Designing a minibinder against a bacterial leucine-rich repeat protein

A tryptophan on a surface loop, next to a valine and a lysine, is the landmark of this site on a bacterial leucine-rich repeat domain-containing protein. The binder was a helical miniprotein of 66 residues. Every structure and binding outcome described here was computed, and none was measured.

Target sequence: MKSLECYIKNIGLEESHQINLLESDASGGNISRATIDKLAEAKDKYILTISGLRQDTFEYLISTYGHLFRVINFWKCPRVEDLSAIESLKNIEFITYFWNQKVTKLWDFKCTPKLKGLSFEDFTKLHDLNDLAAASSLEELEFGDKVWAKYNAKSLDPISNLSQLRRLSFSAKKIEDQRIEPLAELQSLEELEFPGNLFSTEQVAWLKARLPDGLKSEVLKPFWRIDSPLTISGKAKDTFIVGKRKPFLSSVADQNRIEKYVQEFDRRVAWFKNNPNKLPGDFA

Starting binder: SKKTQAKILFVVLQMNSAKEAADILKEMGVDLKKVSIEDFKEYAKEQGKGNNRKVQYFIFYLEMER

Here is the predicted structure of the unmutated complex.
């Protein structure tokens, strides 16, 4: 399910309420003020998609036209350095931002109290997520690296207090403090996704033991499976074992290996359920 | 070829990142340097996937690696 598309439909907005101001090349930062000023003639537009902003045009957009929108999608704006102008958007409900090479902090989320959805993807310099601790209105959060798989976050601690969060999806090469524990605080979650190789099997089993049983996740499992096999070196592989440095296997040829991983995972989950004061590292 | 484009699209839709899709495709013997970005865009449109986010991320990956 695409969370933004679902949100737009749920609030009764349609394609006719959307306006796109897109730059055609990949460099970003070159949108003209004349192009932005087309928003002065827009009527009944509540959803903006815009690319090619730099710091001065970002500030101009937000100060002049930002109040028109309930949803803003920043698409390929790698040159914007300071997001604090967003703090003026008191009624903003959903922000997505794909690709930024400069930003090192988000903004003061107390200033955006109606923000229900946030996505920031391929932010190459944003490693400290501390600003998210104040984003108490969030119901949906997506972040990480959808393109290059190079993203590192310092810690997940900042998101541990987002008690209204129903959907969390993130991708990272590494969480620097290597802790999965903050995710266990998110007891309102309905959906959780992260890379199946980001944490150890013990960490994932621990988290499954601490979160509600009805939670939808492809990675709180011993494995996840693609719809049809891929032929790699003559083998029809379809099964990704969850955990660090785990194999990609064939459900047909590797059934015994897969069953052993399932049994090990289930045993760990059961052990953690019976040992509520233990941490992921205490199993071995 | 269309067979190659179909293989690329299938893998792109299954993976969680453009880099993962690229790595799997290389293991499957696809030479990504020889893939026409415009031909892939057109094939994805023909399959109703022109606006798919994973397709868009993969196109961006190819453009930036060139």
């Amino acid at each position: 399910m695409k969370s933004l598309e679902c949100y737009i439909k749920n609030i009764g907005l349609e394609e006719s309420h959307q306006i796109n101001l897109l730059e055609s090349d990949a460099s970003g930062g070159n949108i003209s003020r004349a192009t932005i000023d087309k928003l002065a003639e827009a009527k009944d537009k509540y959803i903006l998609t815009i690319s090619g902003l730099r710091q001065d045009t970002f500030e101009y957009l937000i100060s002049t036209y930002g109040h028109l929108f309930r949803v803003i999608n920043f698409w390929k704006c790698p040159r914007v350095e300071d997001l604090s102008a967003i703090e003026s958007l008191k009624n903003i409900e959903f922000i997505t931002y794909f690709w930024n090479q400069k930003v090192t902090k988000l903004w003061d989320f107390k200033c955006t109290p109606k923000l229900k959805g946030l996505s920031f993807e391929d932010f190459t310099k944003l490693h400290d997520l501390n600003d998210l601790a104040a984003a108490s209105s969030l119901e949906e959060l997506e972040f990480g690296d959808k393109v290059w798989a190079k993203y590192n976050a310092k810690s997940l601690d900042p998101i541990s207090n987002l008690s209204q969060l129903r959907r969390l999806s993130f991708s990272a090469k590494k969480i620097e403090d290597q802790r999965i524990e903050p995710l266990a605080e998110l007891q309102s979650l309905e959906e959780l996704e992260f890379p199946g190789n980001l944490f150890s099997t013990e960490q994932v089993a621990w988290l499954k033991a601490r979160l509600p049983d009805g939670l939808k996740s492809e990675v709180l499992k011993p494995f996840w499976r693609i719809d049809s096999p891929l032929t790699i070196s003559g083998k029809a592989k379809d099964t990704f074992i969850v955990g660090k440095r785990k194999p990609f296997l064939s459900s047909v040829a590797d059934q015994n290996r897969i069953e052993k991983y399932v049994q090990e995972f289930d045993r760990r989950v059961a052990w953690f359920k019976n040992n509520p004061n233990k941490l992921p590292g205490d199993f071995a | 070829s269309k067979k190659t484009q179909a293989k690329i699209l299938f893998v792109v839709l299954q993976m969680n990142s453009a880099k993962e899709a690229a790595d799997i495709l290389k293991e499957m013997g696809v030479d990504l340097k020889k893939v026409s970005i415009e031909d892939f865009k057109e094939y994805a449109k023909e399959q109703g996937k022109g606006n798919n986010r994973k397709v868009q991320y993969f196109i961006f990956y190819l453009e930036m690696e060139r």

Each trial made a few swaps in the parent sequence, meaning the best design up to that point, and was compared with it.

Trial 1. N16R+S17T+Y61L changed two binder loop residues, which both lay against target Lys146 (Asn16 only faintly), and Tyr61 in helix 4, which rested on target Val147 and Trp148. The design came out ahead in the prediction and became the parent sequence. Arg16 reached target Ser171 and Pro195, Thr17 added Asp145 and Trp148, and Leu61 kept the tyrosine's partners. Binder Ala18 also gained a backbone hydrogen bond to Val147. A closer-fitting loop may explain the gain, though no swap was tested alone.

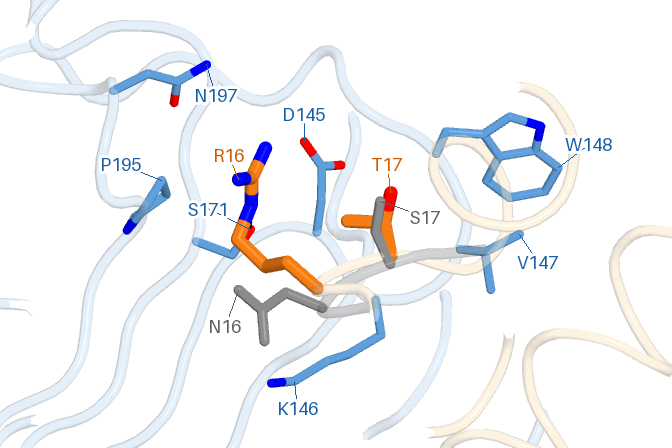
S17T and N16R near target Asp145, Lys146, Trp148, Ser171 and Pro195, with old side chains gray, new ones orange and target residues blue. Dashes in these pictures mark polar contacts in a single prediction; the description keeps to bonds found in a majority of the models.

Trial 2. T4I+M15I+Y57D altered Thr4 in helix 1, which had no lasting target contact, loop residue Met15, which leaned on target Phe240, and Tyr57 in helix 4. That tyrosine lay against target Trp75, Phe98, Lys146 and Val147 and hydrogen-bonded to Glu121. The variant scored below the parent sequence and was dropped. Ile4 stayed off the interface, Ile15 only grazed Phe240, and Asp57 kept just Val147. The lost packing was a plausible cause.

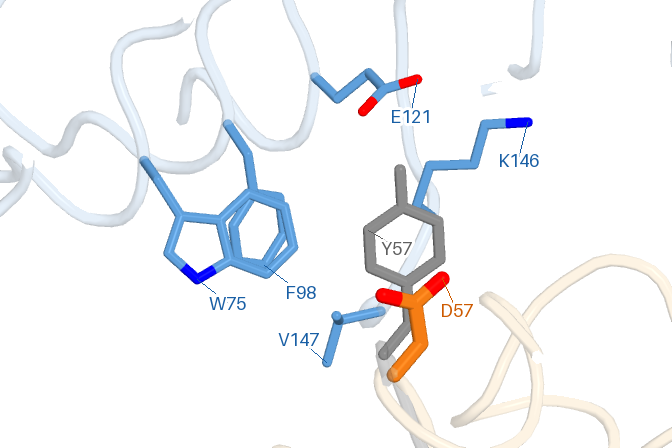
Y57D with target Trp75, Phe98, Glu121, Lys146 and Val147.

Trial 3. Q5L+Y57D paired the same tyrosine replacement with a swap at Gln5, a helix 1 residue without a stable target partner. The prediction was essentially level, so the parent sequence stayed. Leu5 found no partner either, and Asp57 again touched only Val147, while binder Arg16 gained hydrogen bonds to target Ser169 and the Phe170 backbone. Either those bonds compensated or the tyrosine mattered less than its contacts suggested.

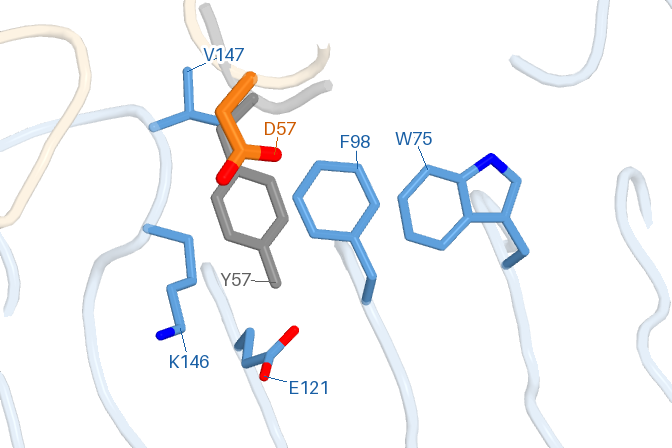
Y57D beside target Val147, with Trp75, Phe98 and Glu121 also drawn.

Trial 4. M15R+R16N+Y57F replaced the binder's Met15, on target Phe240, its Arg16, on Ser171 and Pro195, and Tyr57, whose hydroxyl bonded to Glu121. This design fell far behind in the prediction and was discarded. It could not be placed reliably on the target, so its contacts offered no explanation. A charged arginine may have suited the hydrophobic Phe240 patch poorly, but any of the swaps could have contributed.

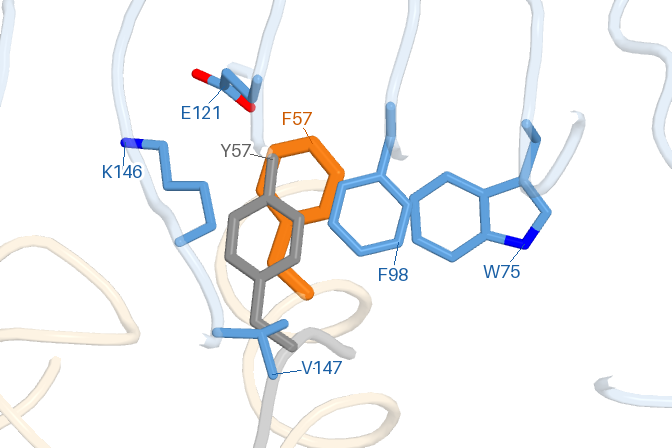
Y57F and target Trp75, Phe98, Glu121, Lys146 and Val147.

Trial 5. T4I+F10P changed helix 1 at Thr4, away from the interface, and at Phe10, which covered target Ser228 and Leu230. Predicted to bind more tightly, the variant became the parent sequence. Ile4 remained out of contact and Pro10 merely brushed Ser228, but binder Gln14 now hydrogen-bonded to the backbone of target Asp227 and Ser228. Proline usually disturbs a helix, and here a local adjustment, or removal of the bulky ring, may have let Gln14 settle against that loop.

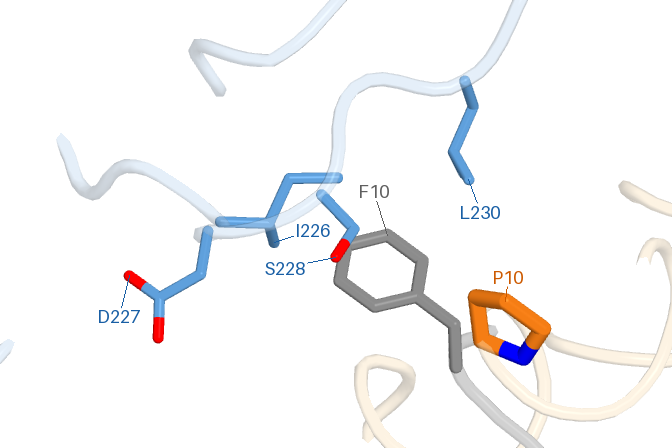
F10P near target Ile226, Asp227, Ser228 and Leu230.

Trial 6. R16N+Y57N put asparagine in place of Arg16, then resting on target Pro195, and Tyr57, with its aromatic neighbours and bond to Glu121. The design scored about even with the parent sequence and was not kept. Asn16 scarcely reached target Lys146 and Asn57 touched only Val147, while binder Arg53 came to lie on target Trp75. That new contact may have offset the losses. Asn16 was tolerable here, which cast more suspicion on the other swaps of trial 4.

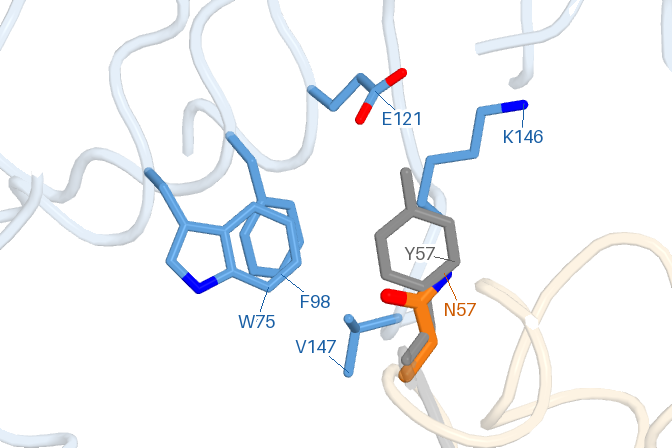
Y57N with target Trp75, Phe98, Glu121, Lys146 and Val147.

Trial 7. K19V+Q56E+F60L involved Lys19 in helix 2, which lay on target Trp148 and Ala149 and bonded to Val147 through its backbone. In helix 4, Gln56 skimmed target Trp75, and Phe60 nestled among Lys76, Phe98, Trp99, Val147 and Trp148. Weaker binding was predicted, and the parent sequence stood. Val19 preserved the lysine's contacts and Glu56 settled on Trp75, but Leu60 lost Lys76 and Val147, and binder Thr17 parted from Trp148. Leucine probably filled this aromatic pocket less well than a phenyl ring, although that swap was not isolated.

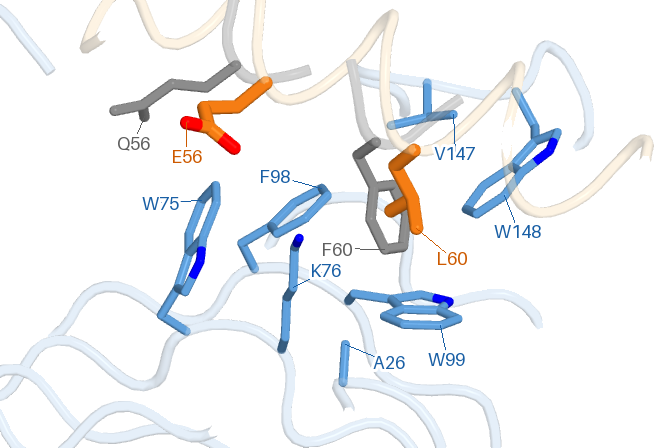
F60L and Q56E among target Trp75, Lys76, Phe98, Trp99, Val147 and Trp148.

Trial 8. M15Q+Y57L exchanged Met15, now against target Ile226 as well as Phe240, and Tyr57, still on the Trp75 and Phe98 patch. The pair came out behind in the prediction and was set aside. Leu57 retained the tyrosine's packing without the Glu121 bond, while Gln15 made only glancing contact with target Leu230 and Phe240. Binder Val11 left Leu230, and Gln14 lost its bond to Asp227. A polar residue at position 15 may have loosened this side of the interface.

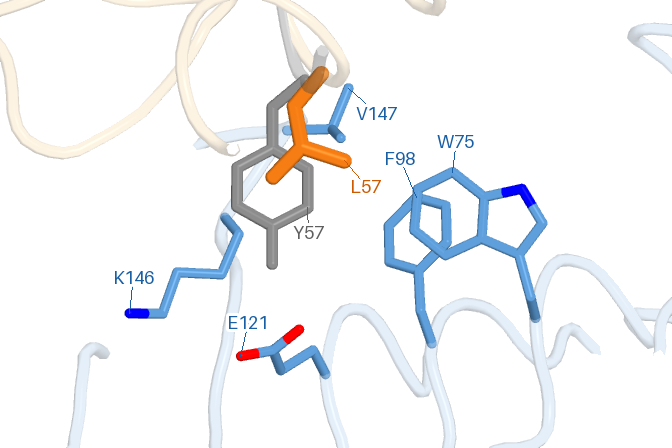
Y57L with target Trp75, Phe98, Glu121, Lys146 and Val147.

Trial 9. Q14L+T17S removed Gln14, with its bonds to the backbone of target Asp227 and Ser228, and Thr17, which touched Asp145 and Lys146 and bonded to the Trp148 backbone. The result scored below the parent sequence, which was retained. Leu14 lay on target Trp224 and Ile226, but its side chain could not form hydrogen bonds. Ser17 kept only Lys146, and binder Ala18 lost its backbone bond to Val147. The added hydrophobic contact apparently did not repay these losses.

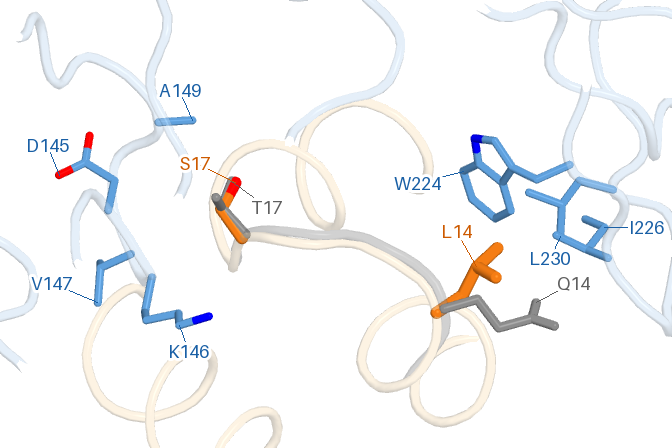
T17S and Q14L with target Asp145, Lys146, Val147, Trp224 and Ile226.

Trial 10. M15I+Y57D revisited Met15, on target Ile226 and Phe240, and Tyr57, on Trp75, Phe98, Lys146 and Val147 and bonded to Glu121. This time the design came out ahead in the prediction and became the parent sequence. Ile15 rested on Phe240 and Asp57 on Val147. Elsewhere, binder Arg53 gained target Trp75, Met64 gained Trp148 and Glu20 gained Ala149, so a smaller residue at 57 may have let helix 4 reseat. The sequence differed from that of trial 2 only by F10P, so the proline evidently helped in this combination.

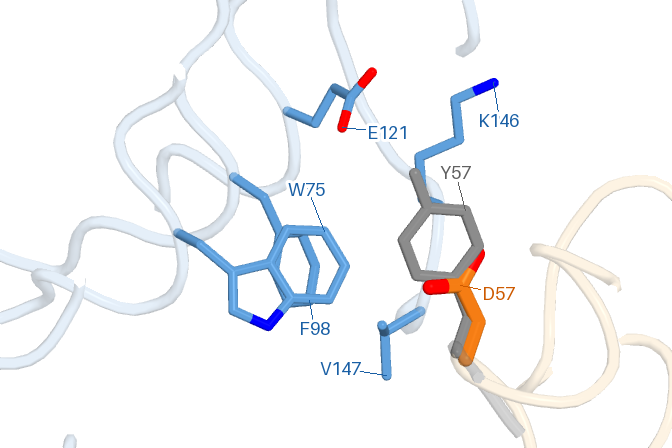
Y57D and the surrounding target residues Trp75, Phe98, Glu121, Lys146 and Val147.

Trial 11. T17H+L61M changed Thr17, against target Asp145 and Lys146, and Leu61, against Val147 and Trp148. The variant was predicted to bind more weakly and was not carried forward. His17 hydrogen-bonded to target Ser171 and the Lys146 backbone, but binder Arg16 and Ala18 lost their own bonds to those residues. Met61 no longer reached Trp148, and binder Arg53 drew close to the similarly charged Lys146. The new bonds seem merely to have displaced old ones while packing suffered.

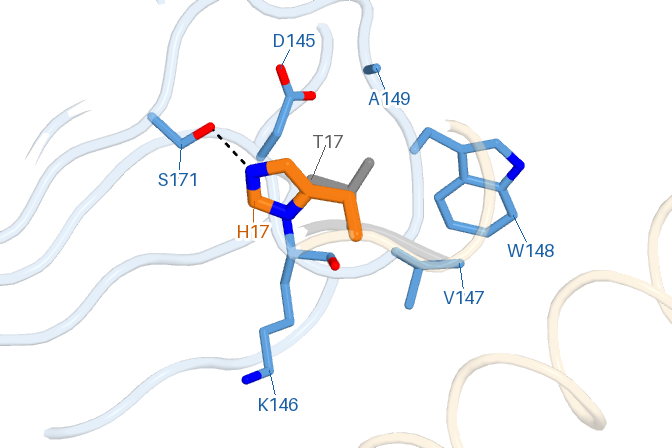
T17H near target Asp145, Lys146 and Ser171.

Trial 12. Q14W+R16K replaced Gln14, bonded to the target backbone at Asp227 and Ser228, and Arg16, bonded to Ser171 and lying on Pro195. It scored far below the parent sequence and was dropped. No dependable binding arrangement emerged, leaving the cause uncertain. Since position 16 had tolerated asparagine, the likelier culprit was tryptophan, which is bulky and cannot reproduce glutamine's amide bonding.

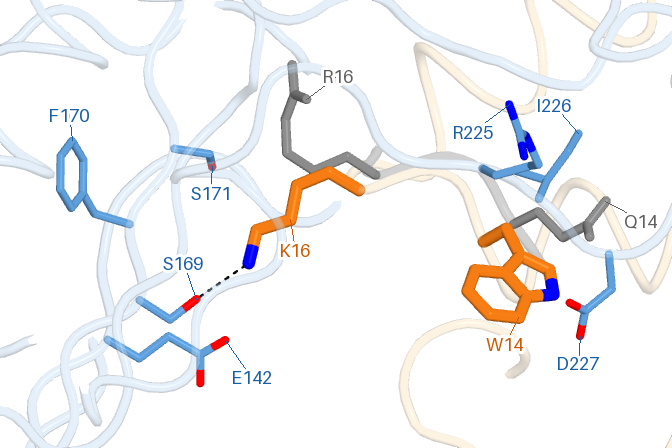
Q14W and R16K with target Ser169, Phe170, Ser171, Ile226 and Asp227.

Trial 13. R53K+L61R altered helix 4 at Arg53, which lay on target Trp75 and formed a salt bridge with Glu121, and at Leu61, on Val147 and Trp148. Much weaker binding was predicted, so the parent sequence remained. Lys53 kept the salt bridge but lost Trp75, perhaps for lack of arginine's flat guanidinium group. Arg61 bonded to the Val147 backbone but left Trp148, and binder Arg16 traded Ser171 and Pro195 for a salt bridge with target Glu193. Losing contact with both tryptophans was probably costly.

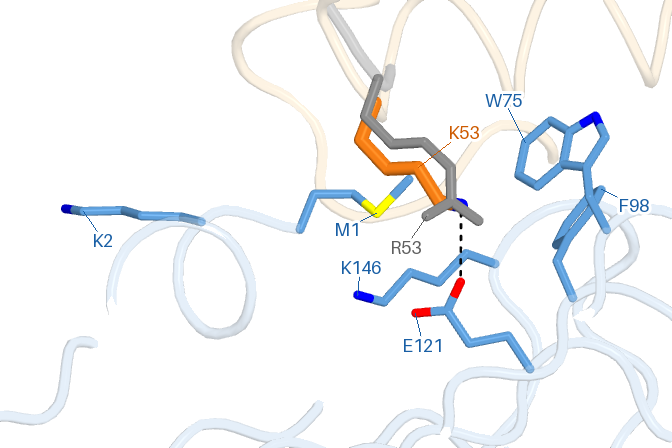
R53K with target Trp75, Phe98, Glu121 and Lys146.

Trial 14. E27L+L61R combined a swap at Glu27 in helix 2, which touched target Ile232, with the same replacement of Leu61 on Val147 and Trp148. The design came out behind in the prediction and was not adopted. Leu27 had no persistent contact, Arg61 again bonded to Val147 while missing Trp148, and binder Ala18 lost its backbone bond to Val147. Neither methionine nor arginine at 61 had reached Trp148, suggesting that this contact mattered, though other swaps always accompanied them.

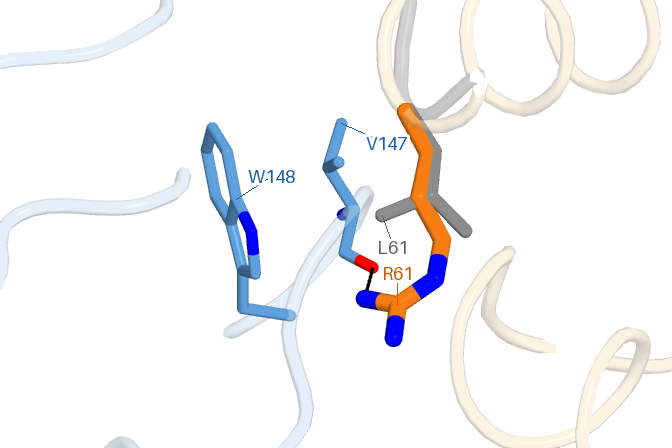
L61R beside target Val147 and Trp148.

The best design overall came from trial 10 and carried T4I+F10P+M15I+N16R+S17T+Y57D+Y61L. It scored far above the starting binder, with a confidently predicted interface.

Final binder: SKKIQAKILPVVLQIRTAKEAADILKEMGVDLKKVSIEDFKEYAKEQGKGNNRKVQDFIFLLEMER

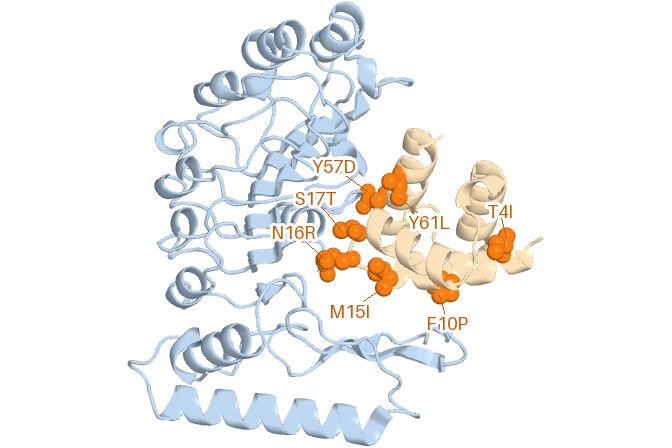
The whole final complex, with the target pale blue, the binder pale orange and side chains that differ from the start as orange spheres.

The predictions favor a binder that grips the target loop from Asp145 to Ala149 with both backbone and side chains. Binder Ala18 and Lys19 supplied the backbone hydrogen bonds, with a compact threonine at 17 alongside. Helix 4 covered target Trp148 and its neighbours, best with an aromatic ring at 60, leucine at 61 and methionine at 64. Arginine at 53 served both target Trp75 and Glu121, and in that setting position 57 could be small and polar.

Across the site, the predictions favor glutamine at 14 for the backbone of target Asp227 and Ser228, helped by proline at 10, and hydrophobic residues at 11 and 15 for Leu230 and Phe240. Arginine at 16 reached Ser171 and Pro195 but appeared replaceable. Because the swaps came in groups, the cautions are inferences: avoid hydrophobic replacements at 14, polar or charged residues at 15, a smaller residue at 60, and changes at 53 or 61 that give up tryptophan packing, even when a polar contact is kept or gained.